# Reviewing a nanobody interface with HPr

A glutamate on one helix of the bacterial phosphocarrier protein HPr stood out at this site, because both CDR1 and CDR2 of the starting nanobody converged on it. All structures and binding effects described here were computed, not measured.

Target sequence: MVSRIIEITNKSGLHVRPAARLSKAAEHCSSKVEIVYEGTVINAKSLLNIVSKAIAKGTEVELRCTGTNEEEDLEYMAEAFQNLE

Starting nanobody: EVQLVESGGGLVQPGGSLRLSCVGSGRTDLIYSMGWYRQAPGQEPEFLARISRSGNASYADSVKGRFTISRDLAKSTVYLQMDYLKPEDTAVYYCNAYIRLGLEEAWGQGTQVTVSS

Backbone model:
């Protein structure tokens, strides 16, 4: 398992459209992809799980990847966070 | 833009082997991973195998032990070695790439594989 702290910098936070992009990127990953927020573990492959937490701009979350491709998948997901609108 | 072109399909007898190739061109620097899918008439597309840039491969259970994915990064090419082919493997085989940044997928036109007794 590898992880990184990510600050949510996009204007909308993890609203429906940004959440859909993150879940799409997570589906591209072979790793288990999780977002940890306020002690809650969110399945990043689930659009509904991401949206349900209403995570706002300025929030820090832990991005967590577990699997044989975990290091590459972590970088891929980190890049996806940086390209949210 | 990323373009993918498959080759190597054809007619083979049951128990035979084929090697498919997929050549990427264009913005191949944006390719995150490449994989293979197949679709038989009247069926949903089926995932077969995917390989990462570092060479980590994953396989669908249905083809584990018979199919092997590999790549040549210098040529932006992935291969699918298919052994012990069965009539059930008859399908159009598609190459796929996951693209960084835009989070899009690129698809080839497909290559026909026919396994006939």
């Amino acid at each position: 398992m590898v992880s990184r702290i990510i600050e949510i910098t996009n204007k909308s936070g993890l609203h429906v459209r940004p959440a859909a992009r993150l879940s799409k990127a997570a589906e591209h990953c072979s790793s288990k992809v999780e977002i940890v927020y306020e002690g809650t573990v969110i399945n990043a492959k689930s659009l509904l799980n991401i949206v349900s937490k209403a995570i706002a701009k300025g929030t820090e979350v832990e991005l967590r990847c577990t699997g044989t491709n975990e290091e590459e998948d972590l970088e891929y997901m980190a890049e996806a966070f940086q390209n949210l609108e | 833009e990323v373009q993918l072109v498959e080759s190597g399909g054809g007619l083979v007898q049951p128990g035979g082997s084929l090697r498919l190739s997929c050549v990427g061109s264009g913005r191949t620097d944006l390719i995150y991973s490449m994989g293979w899918y197949r679709q038989a008439p009247g069926q949903e597309p089926e995932f077969l195998a995917r390989i990462s840039r570092s060479g980590n491969a994953s396989y669908a259970d249905s083809v584990k032990g018979r199919f092997t994915i590999s790549r040549d990064l210098a040529k932006s090419t992935v291969y699918l070695q298919m052994d012990y082919l069965k009539p059930e493997d008859t399908a159009v085989y598609y190459c796929n790439a996951y693209i960084r940044l835009g989070l899009e997928e690129a698809w080839g036109q497909g290559t026909q594989v026919t396994v006939s007794s």

Numbering is sequential along each chain and follows no antibody scheme. That glutamate was HPr's Glu72, hydrogen-bonded by the nanobody's Tyr32, Ser52 and Ser54. Asn56 reached the neighbouring target loop at Thr68 and Asn69, while CDR3 lay across the target's Arg21, Ala25, His28, Tyr76 and Glu79.

Each step mutated the best design so far and was compared with it. Mutations, always in the nanobody, were kept only if the prediction improved.

## 1. S52P

With S52P, predicted affinity fell sharply. Ser52 in CDR2 had hydrogen-bonded to the target's Asn69 and Glu72, and the proline variant could not be placed reliably on HPr. Proline has no hydroxyl or backbone NH and restricts the chain, so it may have both removed these bonds and distorted the loop.

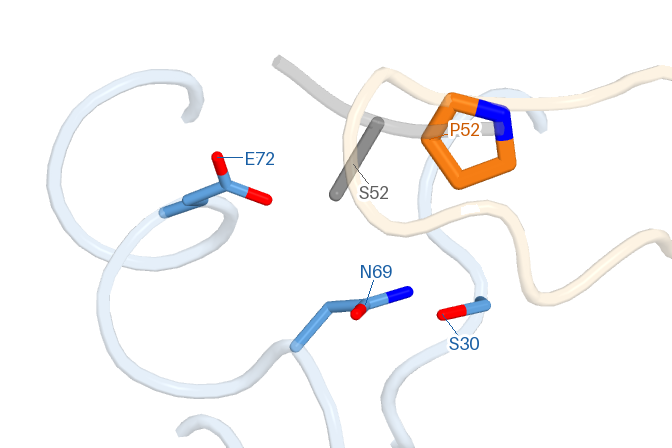
S52P near HPr's Ser30, Asn69 and Glu72, with the old side chain gray, the new one orange and target residues blue. Dashes in these pictures mark polar contacts in a single prediction; the discussion ignores those that don't recur across predictions.

## 2. L103E

L103E was predicted to weaken binding. Leu103 in CDR3 had rested against the target's Arg21, Ala25 and Tyr76, whereas glutamate found no lasting partner. The nanobody's Leu101 and Asn56 also lost hydrogen bonds, though Tyr32 and Glu105 gained contacts. Despite the nearby arginine, this patch probably offered mainly nonpolar surface, a poor setting for a carboxylate.

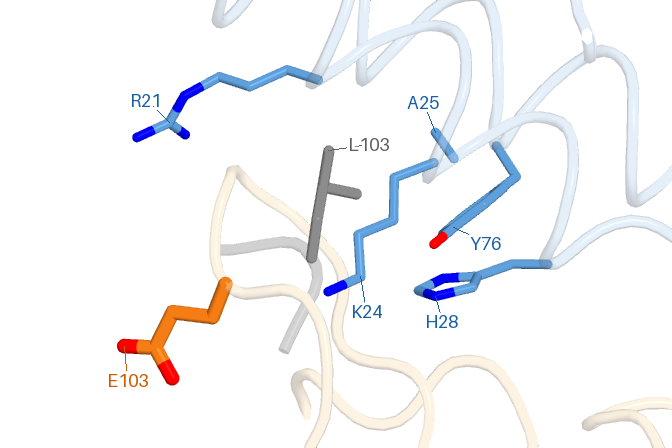
L103E beside HPr's Arg21, Ala25 and Tyr76.

## 3. S54G and Y98W

The pair S54G and Y98W came out far behind in the prediction, with no dependable binding pose. Ser54 in CDR2 had held the target's Glu72 through both backbone and side chain, and Tyr98 in CDR3 had leaned on His28. Glycine removed a hydroxyl and tryptophan added bulk, but their effects could not be separated.

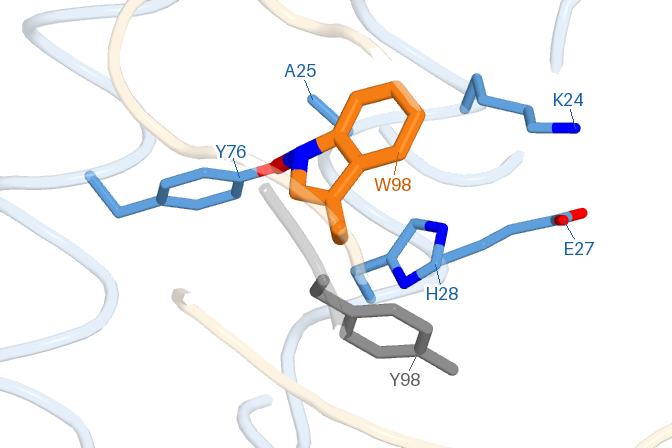
Y98W among HPr's Lys24, Ala25, His28 and Tyr76.

## 4. Y98W and E105D

Combining Y98W with E105D made predicted affinity much lower. Both CDR3 positions had faced the target's His28, Tyr98 closely and Glu105 only marginally. The variant's placement was too uncertain to show new contacts, and neither the larger ring nor the shorter acid could be singled out as the cause.

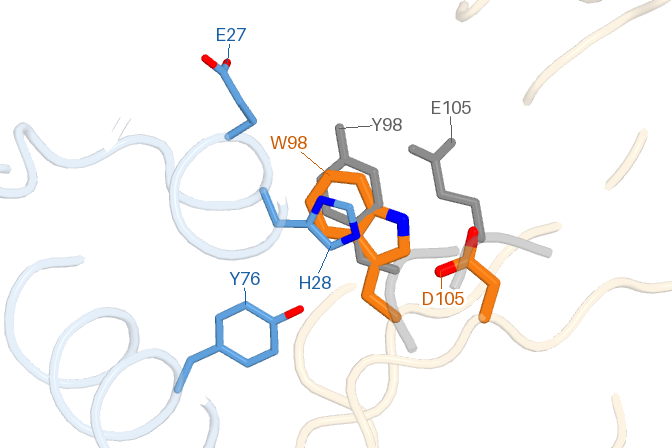
Y98W and E105D near HPr's Glu27, His28 and Tyr76.

## 5. E105N

E105N decreased predicted affinity steeply and left the complex without a convincing arrangement. Glu105 had only grazed the target's His28, so its contacts did not explain a loss this large. The negative charge may have mattered, although asparagine also shortened the side chain.

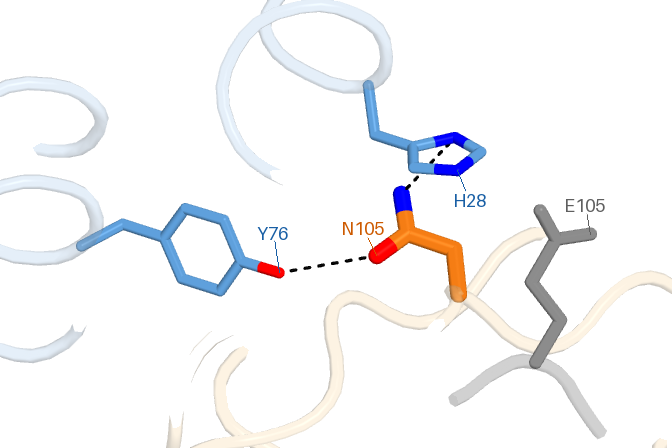
E105N near HPr's His28 and Tyr76.

## 6. S33T and Y98W

For S33T with Y98W, predicted affinity was lower. Ser33 in CDR1 had had no stable partner, but threonine touched and hydrogen-bonded to the target's His28. Trp98 extended the old His28 contact to Lys24, Ala25 and Tyr76, and the nanobody's Arg50 engaged Glu27 and His28.

Meanwhile, Tyr32 lost its hydrogen bonds to the backbone of the target's Glu72 and Asp73, and Ser52 lost Asn69. The gains around His28 seem to have come at the expense of the other side of the site.

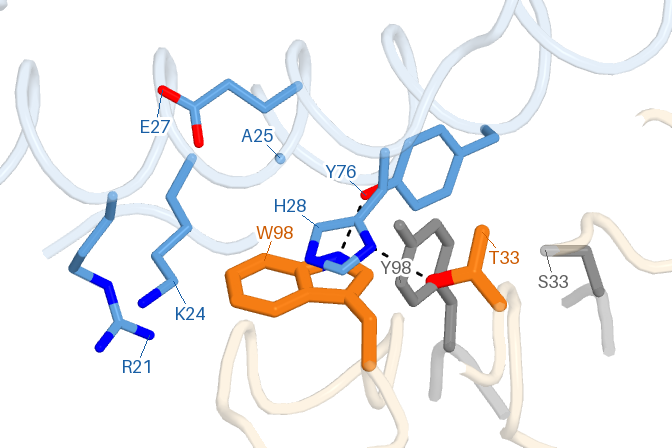
S33T and Y98W around HPr's Lys24, Glu27, His28 and Tyr76.

## 7. S33T and S52P

Predicted affinity dropped greatly when S33T was paired with S52P. No trustworthy pose remained to show what replaced Ser52's bonds to the target's Asn69 and Glu72. Proline alone had done the same in step 1, so it was the likely cause, and threonine did not compensate.

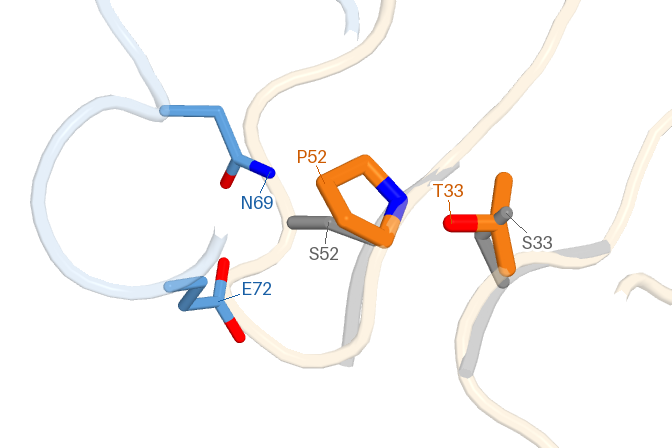
S33T and S52P, laid onto the earlier design's pose, near HPr's Asn69 and Glu72.

## 8. L103Y

L103Y came out behind in the prediction. Tyrosine kept leucine's contact with the target's Arg21 and hydrogen-bonded to the backbone of Asn83, but gave up Ala25 and Tyr76. The nanobody's Arg53 gained a backbone bond to Glu72, while Tyr32 and Ser52 lost the same bonds as in step 6. Like glutamate, the ring apparently could not reproduce leucine's fit between the helices.

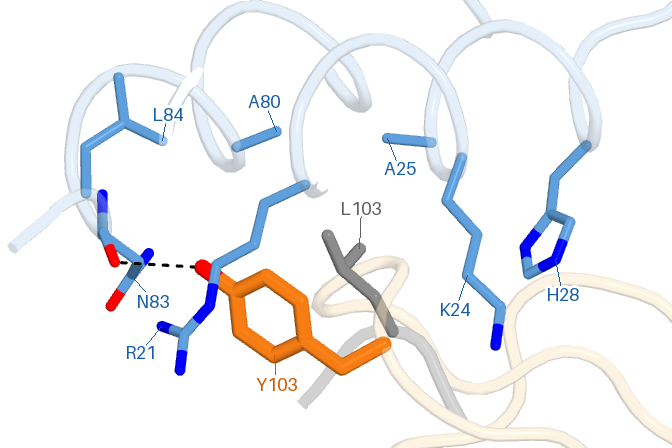
L103Y near HPr's Arg21, Ala25 and Asn83.

## 9. N56S

Predicted affinity decreased with N56S. Asn56 in CDR2 had hydrogen-bonded to the target's Asn69 and the backbone of Thr68, whereas serine merely brushed Thr68. The shorter side chain probably could not put a polar group where the amide had been.

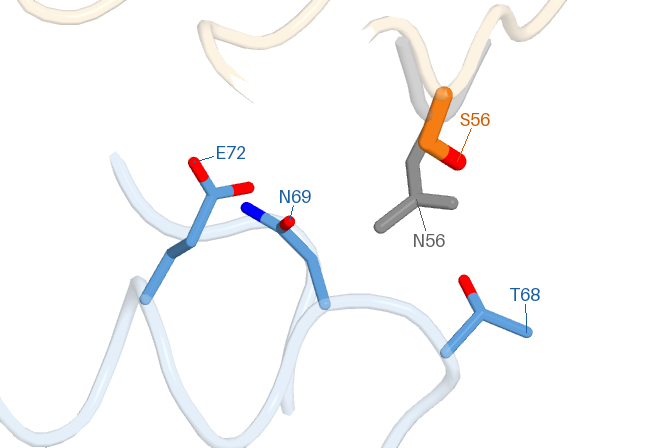
N56S facing HPr's Thr68, Asn69 and Glu72.

## 10. L101F and E105D

Together, L101F and E105D increased predicted affinity, and both were carried forward. Phe101 kept leucine's contact with the target's Glu79, while its backbone hydrogen bond moved from Arg21 to Asn83. Asp105 hydrogen-bonded to His28, which glutamate had hardly reached.

Elsewhere in the nanobody, Glu104 formed a salt bridge with Lys24, and the backbones of Arg53 and Ile99 bonded to Glu72 and Tyr76, respectively. Ser52 lost its bond to Glu72, Asn56 lost Thr68, and Leu103 left Arg21. CDR3 appeared to have resettled, and neither mutation could take the credit alone. E105D had also been part of step 4, so its company evidently mattered.

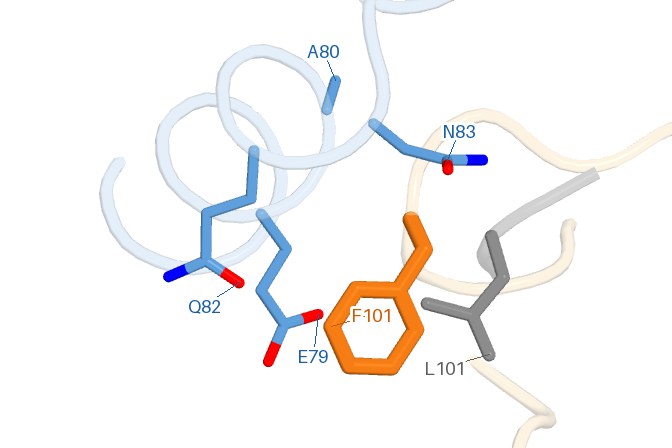
L101F beside HPr's Glu79, Ala80, Gln82 and Asn83.

## 11. I99R and F101E

I99R with F101E was predicted to weaken binding severely, and no reliable complex emerged. Ile99 had bonded through its backbone to the target's Tyr76, and Phe101 had engaged Glu79 and Asn83. Both hydrophobic CDR3 residues became charged. Repulsion between Glu101 and the target's Glu79 was plausible, but Arg99 could also have contributed.

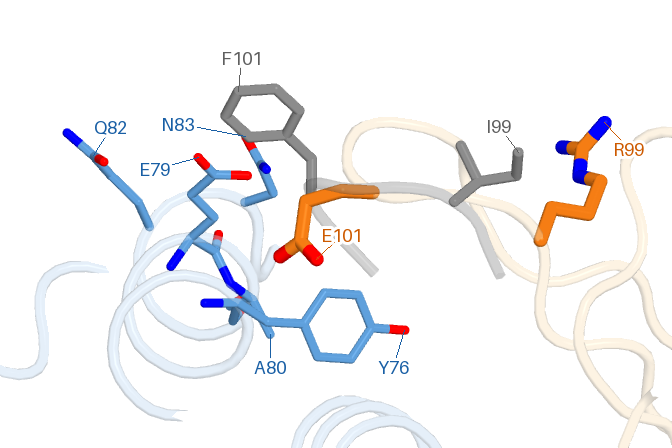
I99R and F101E near HPr's Tyr76, Glu79 and Asn83.

## 12. N56Q and G102R

N56Q and G102R left predicted affinity far lower, with the nanobody's position unresolved. Asn56 had bonded to the target's Asn69, and Gly102 in CDR3 had skimmed Arg21 and Ala80. Glutamine may have overshot its partner, or arginine may have crowded the loop and repelled Arg21. The pair did not distinguish these possibilities.

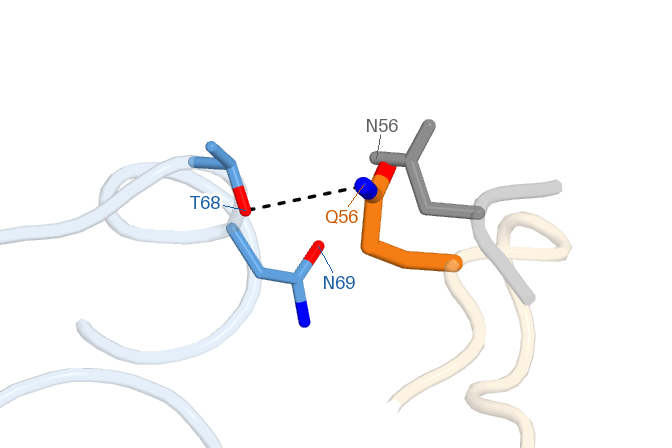
N56Q beside HPr's Thr68 and Asn69.

## 13. Y32W

With Y32W, predicted affinity rose, and this variant became the best design so far. Tyr32 had hydrogen-bonded to the target's Glu72 and Asp73 and lain against Glu72 and Tyr76. Tryptophan dropped the hydrogen bonds but covered Glu75 as well as Glu72 and Tyr76. The backbone of Phe101 gained a bond to Glu79, while Ser52 lost Asn69 and Ile99 lost Tyr76.

Even acidic side chains have nonpolar stems. Covering those stems and the neighbouring tyrosine with a broader ring was probably worth more than the lost bonds.

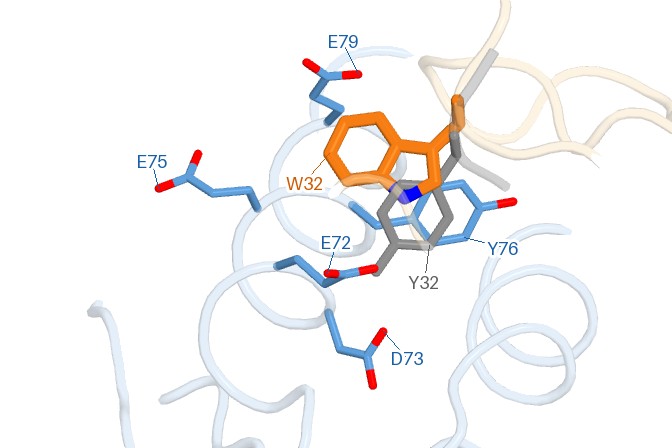
Y32W against HPr's Glu72, Glu75 and Tyr76.

## 14. G102T

Predicted affinity fell a long way with G102T. Glycine had lightly touched the target's Arg21, Tyr76 and Ala80, and threonine retained only a faint contact with Arg21. Its neighbours changed more: Phe101 lost its backbone bonds to Glu79 and Asn83, and Arg100 no longer lay against Glu79, although Leu103 regained Arg21. The loop probably needed glycine's small size or backbone freedom, which would also fit step 12.

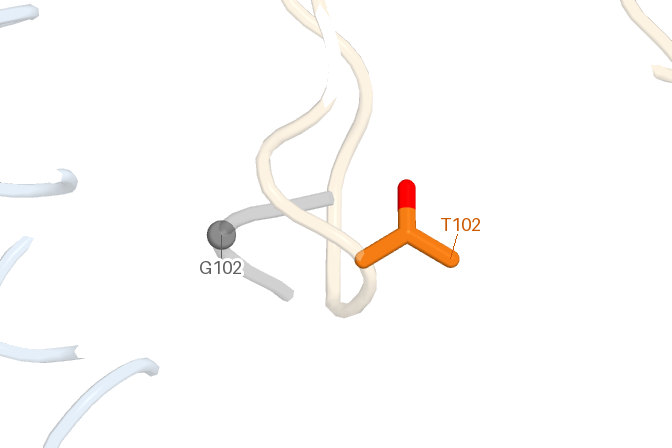
G102T, with the old nanobody laid onto the new pose and no target residue close enough to be drawn.

## 15. R53N and L103F

The variant carrying R53N and L103F came out behind in the prediction. Asn53 preserved arginine's backbone bond to the target's Glu72 and also nestled against it. Phe103 made firm contact with Asn83, which leucine had only grazed. However, Arg100 lost its close fit against Glu79, and Phe101 lost its backbone bond to that residue. This loosening may have outweighed the local gains, though it could not be assigned to either mutation.

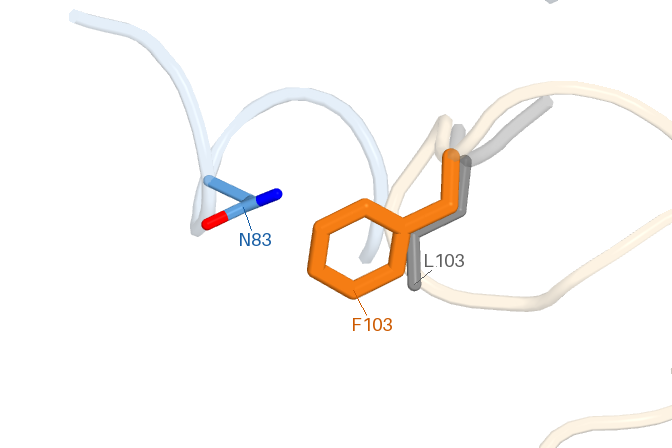
L103F next to HPr's Asn83.

## 16. F101T

F101T produced a large decrease in predicted affinity. Phe101 had lain against the target's Glu79 and Asn83 and bonded to both through its backbone. Threonine still touched Asn83 but kept none of the rest. A large nonpolar side chain probably both covered this surface and positioned the backbone for hydrogen bonding.

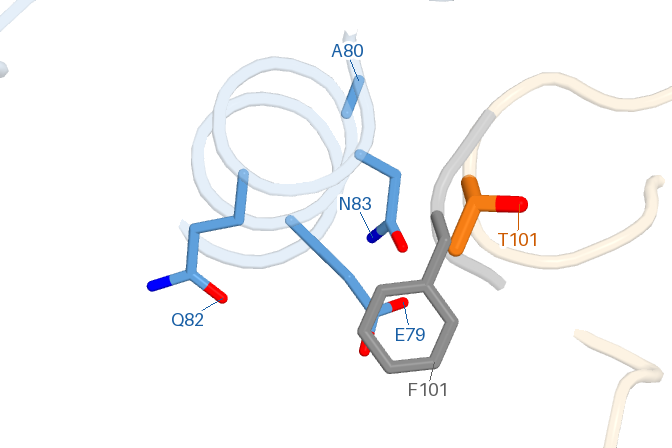
F101T facing HPr's Glu79, Gln82 and Asn83.

## 17. F101Y

F101Y left predicted affinity about the same, so phenylalanine was retained. Tyrosine reproduced the side-chain contacts and backbone bonds with the target's Glu79 and Asn83, and its hydroxyl found no partner on HPr. Set beside step 16, this suggested that the ring did the useful work.

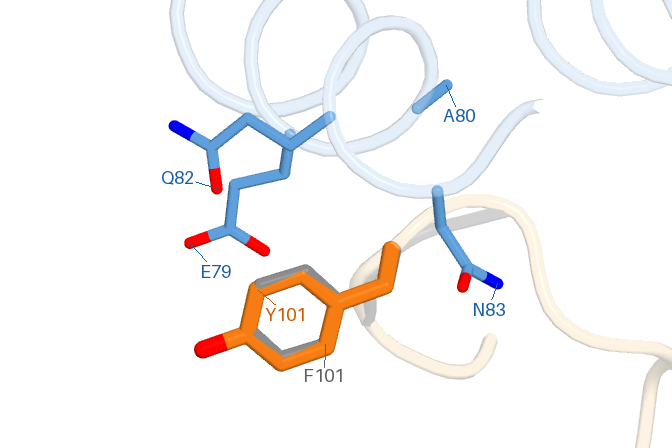
F101Y facing HPr's Glu79, Gln82 and Asn83.

## What HPr wants from a binder

The best design overall came from step 13 and carried Y32W, L101F and E105D. Its predicted affinity was far higher than the starting nanobody's, and its interface was modelled with confidence.

Final nanobody: EVQLVESGGGLVQPGGSLRLSCVGSGRTDLIWSMGWYRQAPGQEPEFLARISRSGNASYADSVKGRFTISRDLAKSTVYLQMDYLKPEDTAVYYCNAYIRFGLEDAWGQGTQVTVSS

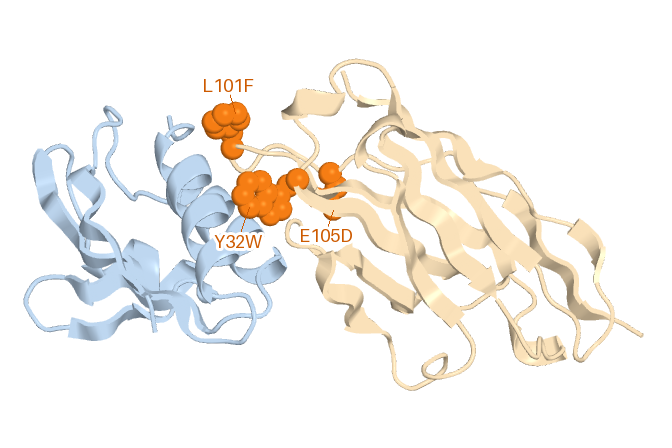
The final complex, with HPr pale blue, the nanobody pale orange and the side chains that differ from the start as orange spheres.

The predictions favored broad aromatic side chains at two nanobody positions: tryptophan at 32, over the target's Glu72, Glu75 and Tyr76, and phenylalanine or tyrosine at 101, over Glu79 and Asn83.

Polar contacts surrounded these rings. In the final model, Ser52, Ser54 and the backbone of Arg53 hydrogen-bonded to the target's Glu72, while Asn56 reached Asn69. Arg100 formed a salt bridge with Glu79, Glu104 formed one with Lys24, and Tyr98 and Asp105 met His28. The predictions supported keeping small hydroxyl-bearing residues and asparagine in CDR2, and glycine at 102, leucine at 103 and an acid at 105 in CDR3.

They argued against proline at 52, serine at 56, threonine at 101 or 102, glutamate or tyrosine at 103, and asparagine at 105. Tryptophan at 98 fell behind in every pairing but was never tested alone. More generally, new local contacts tended not to pay in the predictions when they came with a looser hold on the target helix running from Glu72 to Glu79.